The target is the UPF0235 protein C7449_103407 from Alphaproteobacteria.

Target sequence: MPYRRHEDYISLTVRLTPNGGRDAIDGVETDASGDRHLKIRVRAVPEKGQANKALVAVIAKAAGVPKSAVSLVSGETQRKKILRIDGDPEEILKRLGL

Starting nanobody (VHH), numbered sequentially along the chain: QVQLQESGGGLVQPGGSLRLSCAASGFTLSDGDNFWVRQAPGEGREWVSVIRWRGGSTYYADSVKGRFTIARDNVKNTLYLLMDSLKSDDTAVYYCAALIEDADTGIKRFHWGQGTQVTVSS

Structure prediction before any mutation:
């Protein structure tokens, strides 16, 4: 699965495509190594700060949490990123369709 | 320039103790939450302990509760992990991390040190 569950949060592996025409969660994908991630597109240009800001907004809205509950764990300058989402893991996963 | 540099790792026998240090530069540790995180070979990261910004309340993973102590020295801008009663299961690379809000974007992100190896072996 593209996530790991903890008591008060989840960690979520995403692959971000900037300049993708719209802000959308495109579903789960398996990479060539067999690792799973959530595909995300954002309209924002590939300037790292703007695309990452859009990613946080998309994920927070989809998970039903404030943006302050979403943190970037790793991958600031890479397409593949790990996010932390604070909140009830069952509710977050349900809202994300995972 | 934000930097975190861990030290104090090493080889220790079961039941032994170690003190890890994490020196921070380019920012003030107490302006955000600070973490110790460990990663054993071939495994994901395990979040070991946190000390909160303001007030300095602390939390520990159940696997280390009662044995490990996180502390922050605000004068030295240094984070510590005091590890007692070490077990072979504590063998891992230990990273310190700081959660910092980027002033330009408002994004909270983790900044990581390079890690220090702790090996508990007889």
């Amino acid at each position: 699965m593209p996530y790991r569950r903890h008591e008060d949060y989840i960690s979520l592996t995403v692959r971000l495509t900037p300049n993708g025409g719209r802000d959308a969660i495109d579903g789960v994908e398996t990479d060539a190594s067999g690792d799973r991630h959530l595909k995300i597109r954002v309209r924002a240009v590939p300037e790292k700060g703007q695309a990452n800001k859009a990613l946080v907004a998309v994920i927070a809205k989809a998970a039903g949490v404030p943006k302050s509950a979403v943190s970037l764990v790793s991958g600031e300058t890479q397409r593949k990123k790990i996010l932390r989402i604070d909140g009830d893991p069952e509710e977050i996963l349900k809202r994300l369709g995972l | 320039q934000v930097q975190l540099q861990e030290s104090g790792g090493g080889l220790v026998q079961p039941g032994g103790s170690l003190r890890l240090s994490c020196a921070a530069s380019g920012f003030t540790l107490s302006d955000g939450d600070n973490f110790w995180v460990r990663q054993a070979p071939g495994e994901g990261r395990e979040w070991v302990s946190v000390i909160r910004w303001r007030g300095g309340s602390t939390y520990y993973a159940d696997s280390v509760k009662g044995r490990f102590t996180i502390a922050r020295d605000n004068v030295k801008n240094t984070l510590y992990l005091l590890m007692d009663s070490l077990k072979s299961d504590d063998t891992a690379v230990y990273y310190c991390a700081a959660l910092i809000e980027d002033a330009d974007t408002g994004i909270k992100r983790f900044h990581w040190g390079q890690g220090t190896q702790v090996t508990v072996s007889s």

All structures and outcomes described here come from computation, and none has been measured experimentally.

The first design makes the edit R109Y in the binder's CDR3, where the arginine lies against target L72 and E76 and forms a salt bridge with the latter. It ranks better than the start and becomes the working design. The tyrosine keeps both neighbours and trades the salt bridge for a hydrogen bond to target N52. A ring with a polar tip apparently suits this site better than a flexible, charged chain.

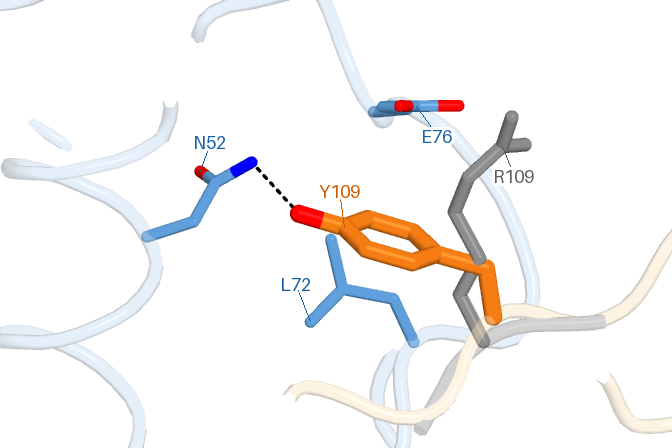
R109Y with target N52, L72 and E76, showing the old side chain in gray, the new one in orange and the target residues in blue. Each close-up shows one of several predicted models, with close polar atoms joined by dashes; the text follows the consensus of the predictions, so the two can differ.

K108T alters the adjacent CDR3 residue, a lysine that hydrogen-bonds to the backbone of target S68, rests against S71 and pairs its own backbone with that of L72. Computed binding goes down sharply. The variant cannot be placed reliably on the target, perhaps because threonine is too short to reach S68.

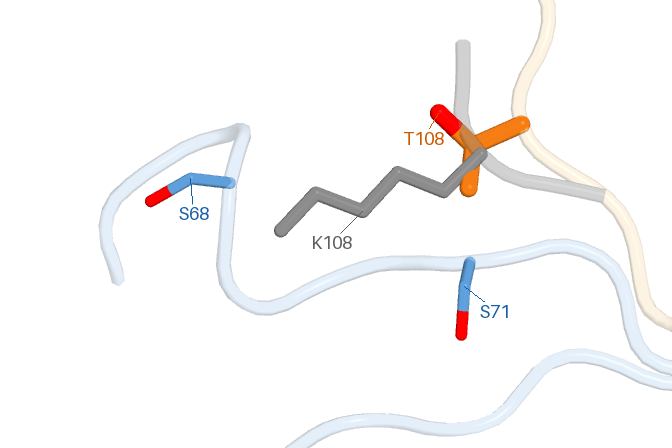
K108T, overlaid on the earlier design's pose, with target S68 and S71.

K108Y puts an aromatic ring in place of the same lysine, whose side chain runs past target S71 to S68. This design ranks far worse, and its position on the target is uncertain. Tyrosine has more reach than threonine, but its rigid ring and neutral hydroxyl are probably poor substitutes for a flexible chain ending in an ammonium group.

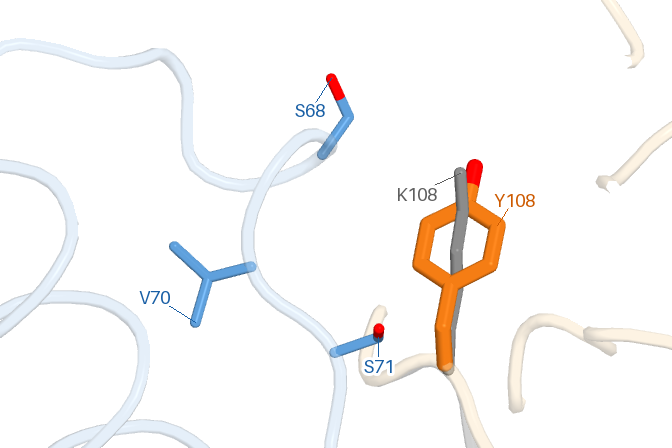
K108Y beside target S68, V70 and S71.

In the working design, I107 of CDR3 sits against N52 and K53 on a target helix, and I107D makes it acidic. The result is expected to be a much weaker binder. No dependable arrangement of the complex emerges. Although target K53 is positive, the site seems to call for nonpolar contact, and burying a carboxylate would be costly.

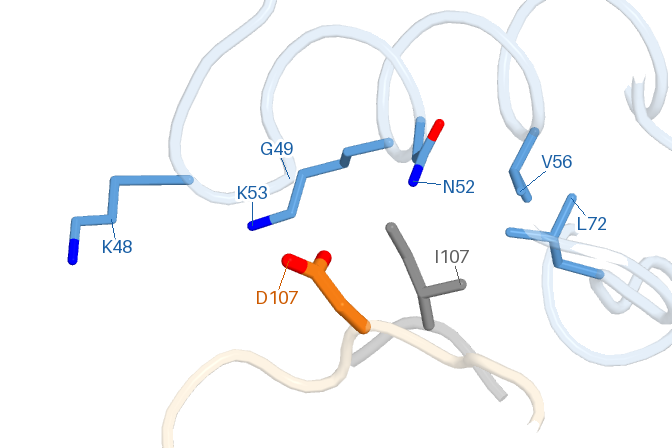
I107D among target K48, G49, N52, K53, V56 and L72.

I107R replaces that isoleucine, next to target N52 and K53, with a long basic residue. It ranks far below the working design, and the binding mode is unresolved. Repulsion from target K53 may contribute, but losses with both charges suggest a broader preference for a compact hydrophobic group.

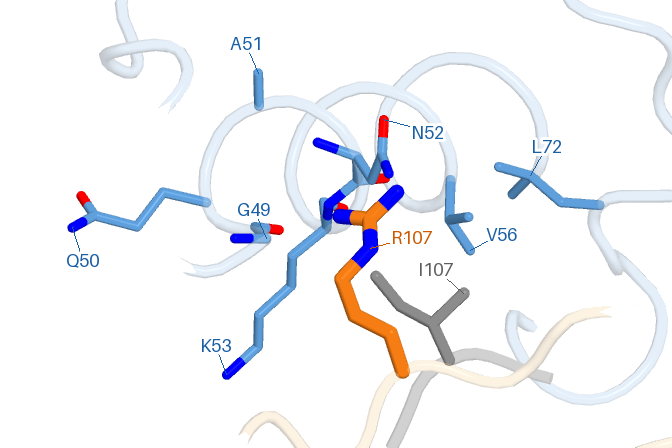
I107R, overlaid on the earlier design's pose, with nearby target residues including N52, K53 and V56.

Y109W enlarges the binder ring that contacts target L72 and E76 and hydrogen-bonds to N52. Computed binding falls steeply. The new contacts cannot be assigned with confidence, but the indole lacks tyrosine's hydroxyl and may be too broad for the space.

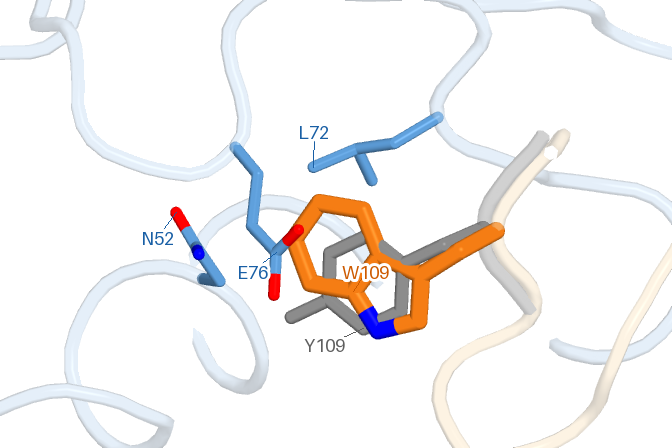
Y109W with target N52, L72 and E76.

I107V removes one carbon from the isoleucine facing target N52 and K53. The design ranks higher, and the edit is carried forward with R109Y. Valine keeps both contacts and also meets target V56, while binder T105 comes against target K53. The smaller branched side chain may let the loop settle more closely onto the helix.

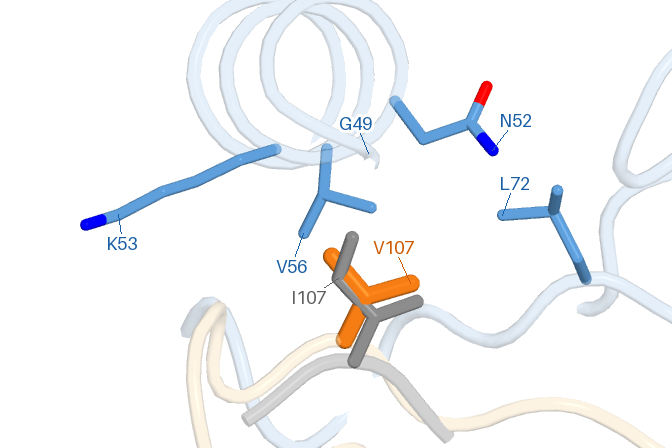
I107V with target G49, N52, K53, V56 and L72.

G32H adds a side chain in CDR1, at a glycine with no persistent target contact. This variant is expected to be a stronger binder and becomes the working design. The histidine makes no lasting contact either, so the interface does not explain the gain.

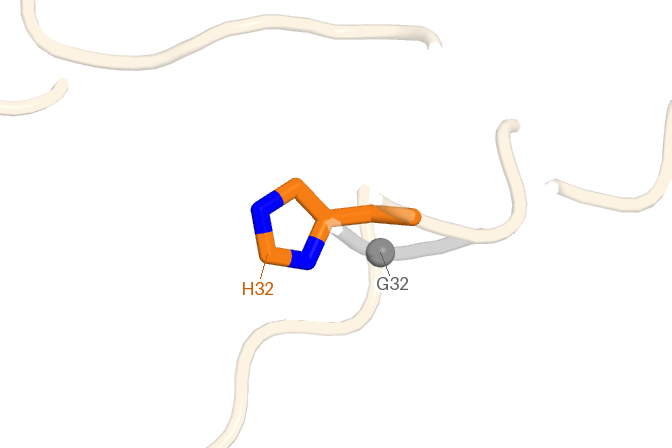
G32H, with no target residue near enough to be drawn.

K108F exchanges the lysine that touches target S71 and bonds to the S68 backbone for a nonpolar ring. It ranks much lower, with no trustworthy placement on the target. Phenylalanine's side chain cannot donate a hydrogen bond, so loss of the link to S68 is a plausible cause.

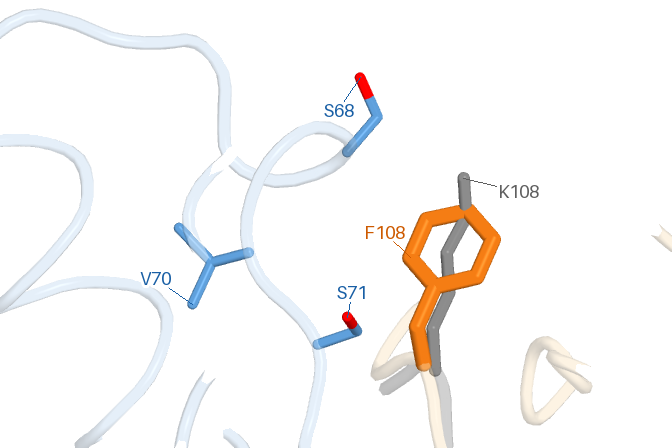
K108F, overlaid on the earlier design's pose, with target S68, V70 and S71.

R54D reverses the charge of a CDR2 residue that has no regular partner on the target. Computed binding goes down by a wide margin, and the complex is no longer well defined. Direct contacts do not account for this, though a change in loop shape or overall charge might.

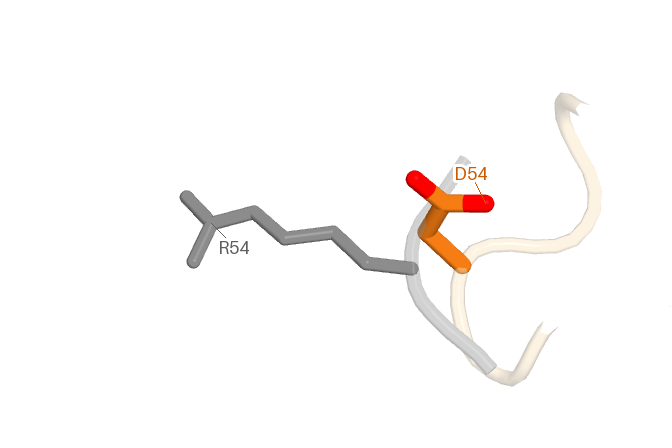
R54D, overlaid on the earlier design's pose, with no target residue near enough to be drawn.

L99F enlarges a CDR3 leucine that only grazes target S71. The design ranks far worse. The phenylalanine makes fuller contact with S71, which by itself does not explain the loss; its bulk could disturb the way CDR3 is held.

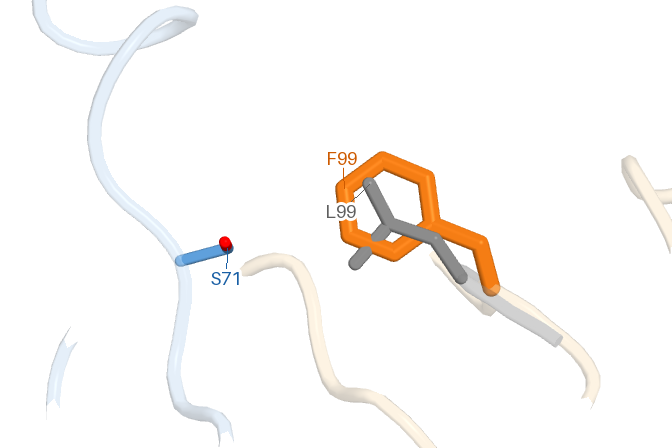
L99F next to target S71.

F110M changes a CDR3 residue whose ring lies against target V73 and R84 and whose backbone bonds to that of L72. The variant is expected to be a weaker binder. Methionine keeps the backbone bond and the V73 contact but loses R84, and binder T105 parts from target K53. Elsewhere, binder F35 meets target R84, binder R52 forms a salt bridge with target D8, and binder D33 comes near the similarly charged target D86. These changes suggest a shift of the whole nanobody, with new contacts that do not make up for the ring.

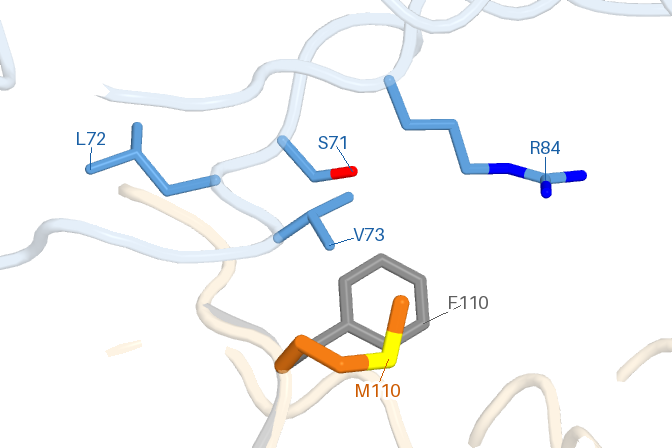
F110M with target S71, L72, V73 and R84.

K108M substitutes an unbranched, neutral chain for the lysine that reaches across target S71 to S68. It ranks far lower and yields no reliable model of the complex. Because methionine approximates lysine's shape, the result points to the charged, hydrogen-bonding tip as the important feature.

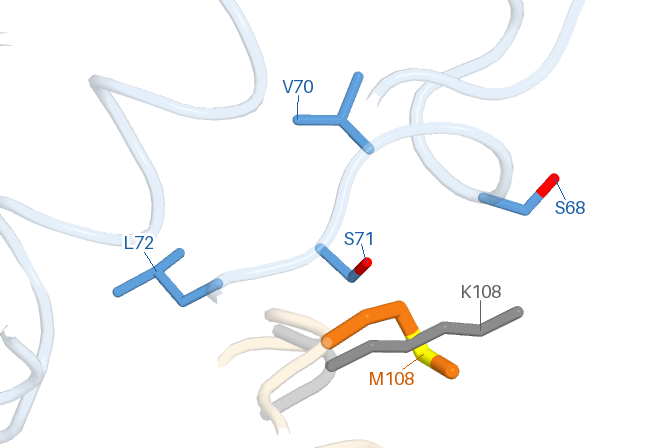
K108M, overlaid on the earlier design's pose, with target S68, V70, S71 and L72.

T105S takes a methyl group from the CDR3 threonine that touches target G49 and K53. Computed binding is essentially unchanged, and the working design keeps threonine. Serine retains only the G49 contact, which suggests that the one with K53 contributes little.

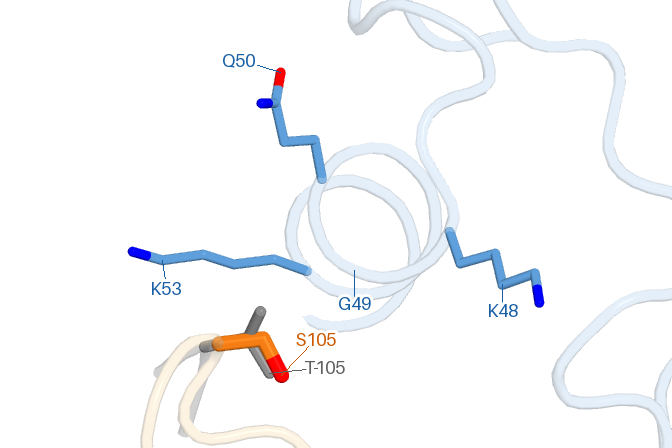
T105S with target K48, G49, Q50 and K53.

Y109H places a smaller ring where tyrosine meets target L72 and E76 and bonds to N52. This design ranks worse. Histidine still touches L72 and E76, but the hydrogen bond is gone, binder V107 also loses target N52, and binder D102 approaches the likewise acidic target E76. The shorter side chain probably cannot tie the loop to the helix as tyrosine does.

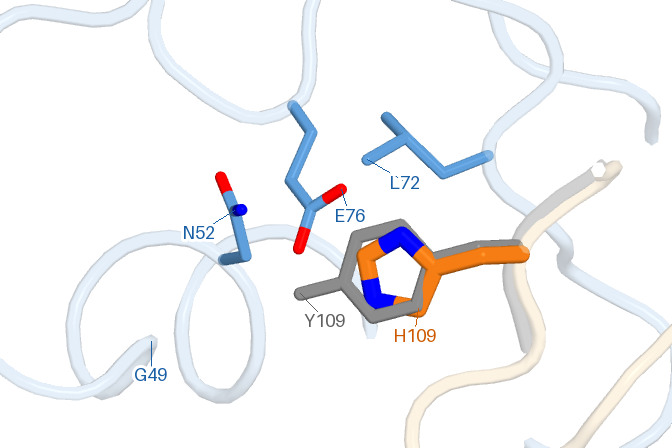
Y109H with target G49, N52, L72 and E76.

V107Y introduces a ring at the valine nestled among target N52, K53 and V56. A much weaker binder is expected. The bound geometry is uncertain, but tyrosine is likely too large for a site where valine outranks even isoleucine.

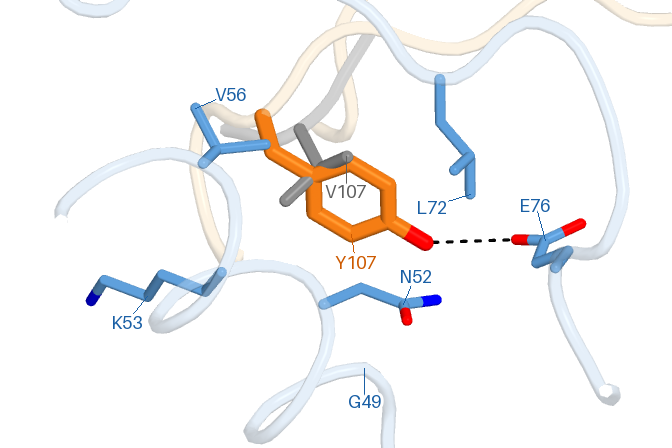
V107Y among target G49, N52, K53, V56, L72 and E76.

F110Y adds a hydroxyl to the binder ring resting on target V73 and R84. The design ranks about level with the working design, so phenylalanine stays. Tyrosine preserves the backbone bond to target L72 and the V73 contact, and touches S71 instead of R84. Either ring appears adequate on this strand surface.

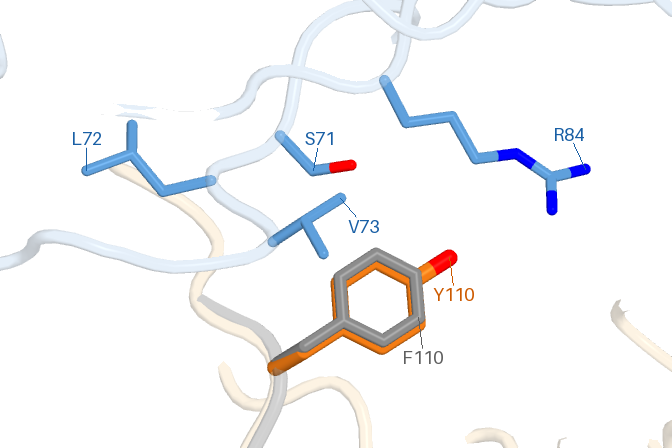
F110Y with target S71, L72, V73 and R84.

Y109E puts a carboxylate in place of the tyrosine that links target N52, L72 and E76. Computed binding drops a long way. Glutamate still touches L72 but makes no hydrogen bond to N52, and binder V107 loses its own contact with that residue. The new negative charge also lies close to target E76, and this repulsion may be why the loss exceeds that with histidine.

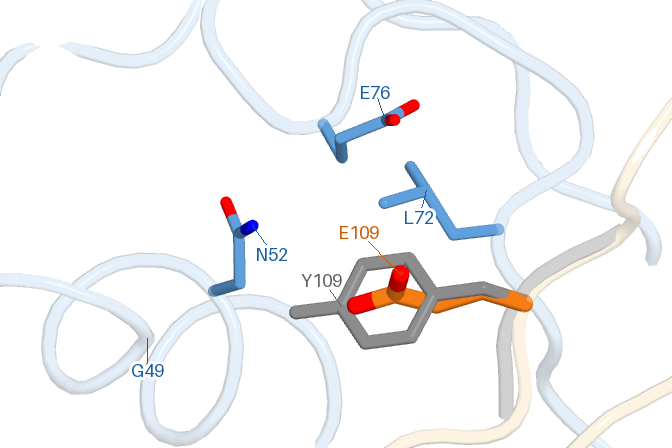
Y109E with target G49, N52, L72 and E76.

K108T is tried again, now alongside I107V and G32H, with the lysine still engaging target S68, S71 and L72. The design ranks far worse and has no well-defined position on the target. The intervening edits do not appear to lessen the dependence on lysine.

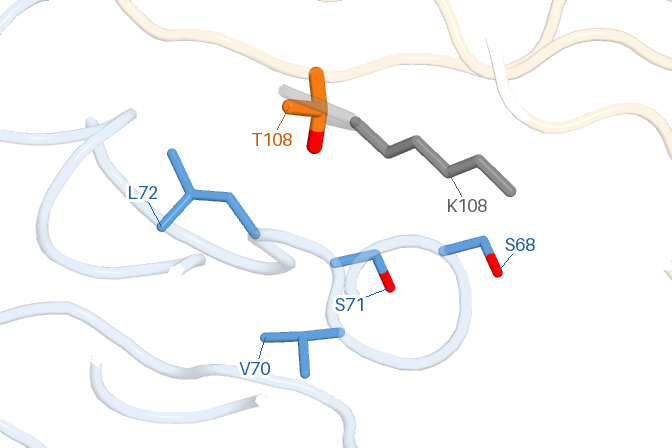
K108T with target S68, V70, S71 and L72.

The best design overall is G32H/I107V/R109Y. It ranks far better than the start, and its interface is predicted with moderate confidence.

Final sequence: QVQLQESGGGLVQPGGSLRLSCAASGFTLSDHDNFWVRQAPGEGREWVSVIRWRGGSTYYADSVKGRFTIARDNVKNTLYLLMDSLKSDDTAVYYCAALIEDADTGVKYFHWGQGTQVTVSS

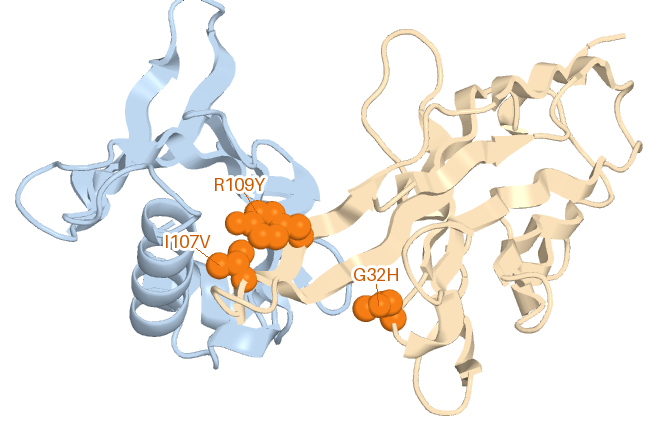
The whole final complex, with the target in pale blue, the binder in pale orange and the side chains changed by G32H/I107V/R109Y as orange spheres.

The predictions favor an interface carried by binder residues 107 to 110 of CDR3. The backbones of K108 and F110 pair with target L72 on a strand, supported by a hydrogen bond from framework W112 to the backbone of target V73. Position 107 does best with a small, branched hydrophobic residue against the target helix, valine ahead of isoleucine. Position 108 calls for lysine, which reaches the backbone of target S68 and outranks every substitute tried. At 109 the preference is tyrosine, which lies against target L72 and E76 while bonding to N52, and at 110 either phenylalanine or tyrosine serves against target V73. Position 105 accepts threonine or serine.

The predictions argue against charge or a large ring at binder position 107, loss of the amine at 108, an acid or a differently sized ring at 109, and methionine at 110. They also favor histidine over glycine at 32, arginine over aspartate at 54 and leucine over phenylalanine at 99, for reasons the modelled contacts do not reveal.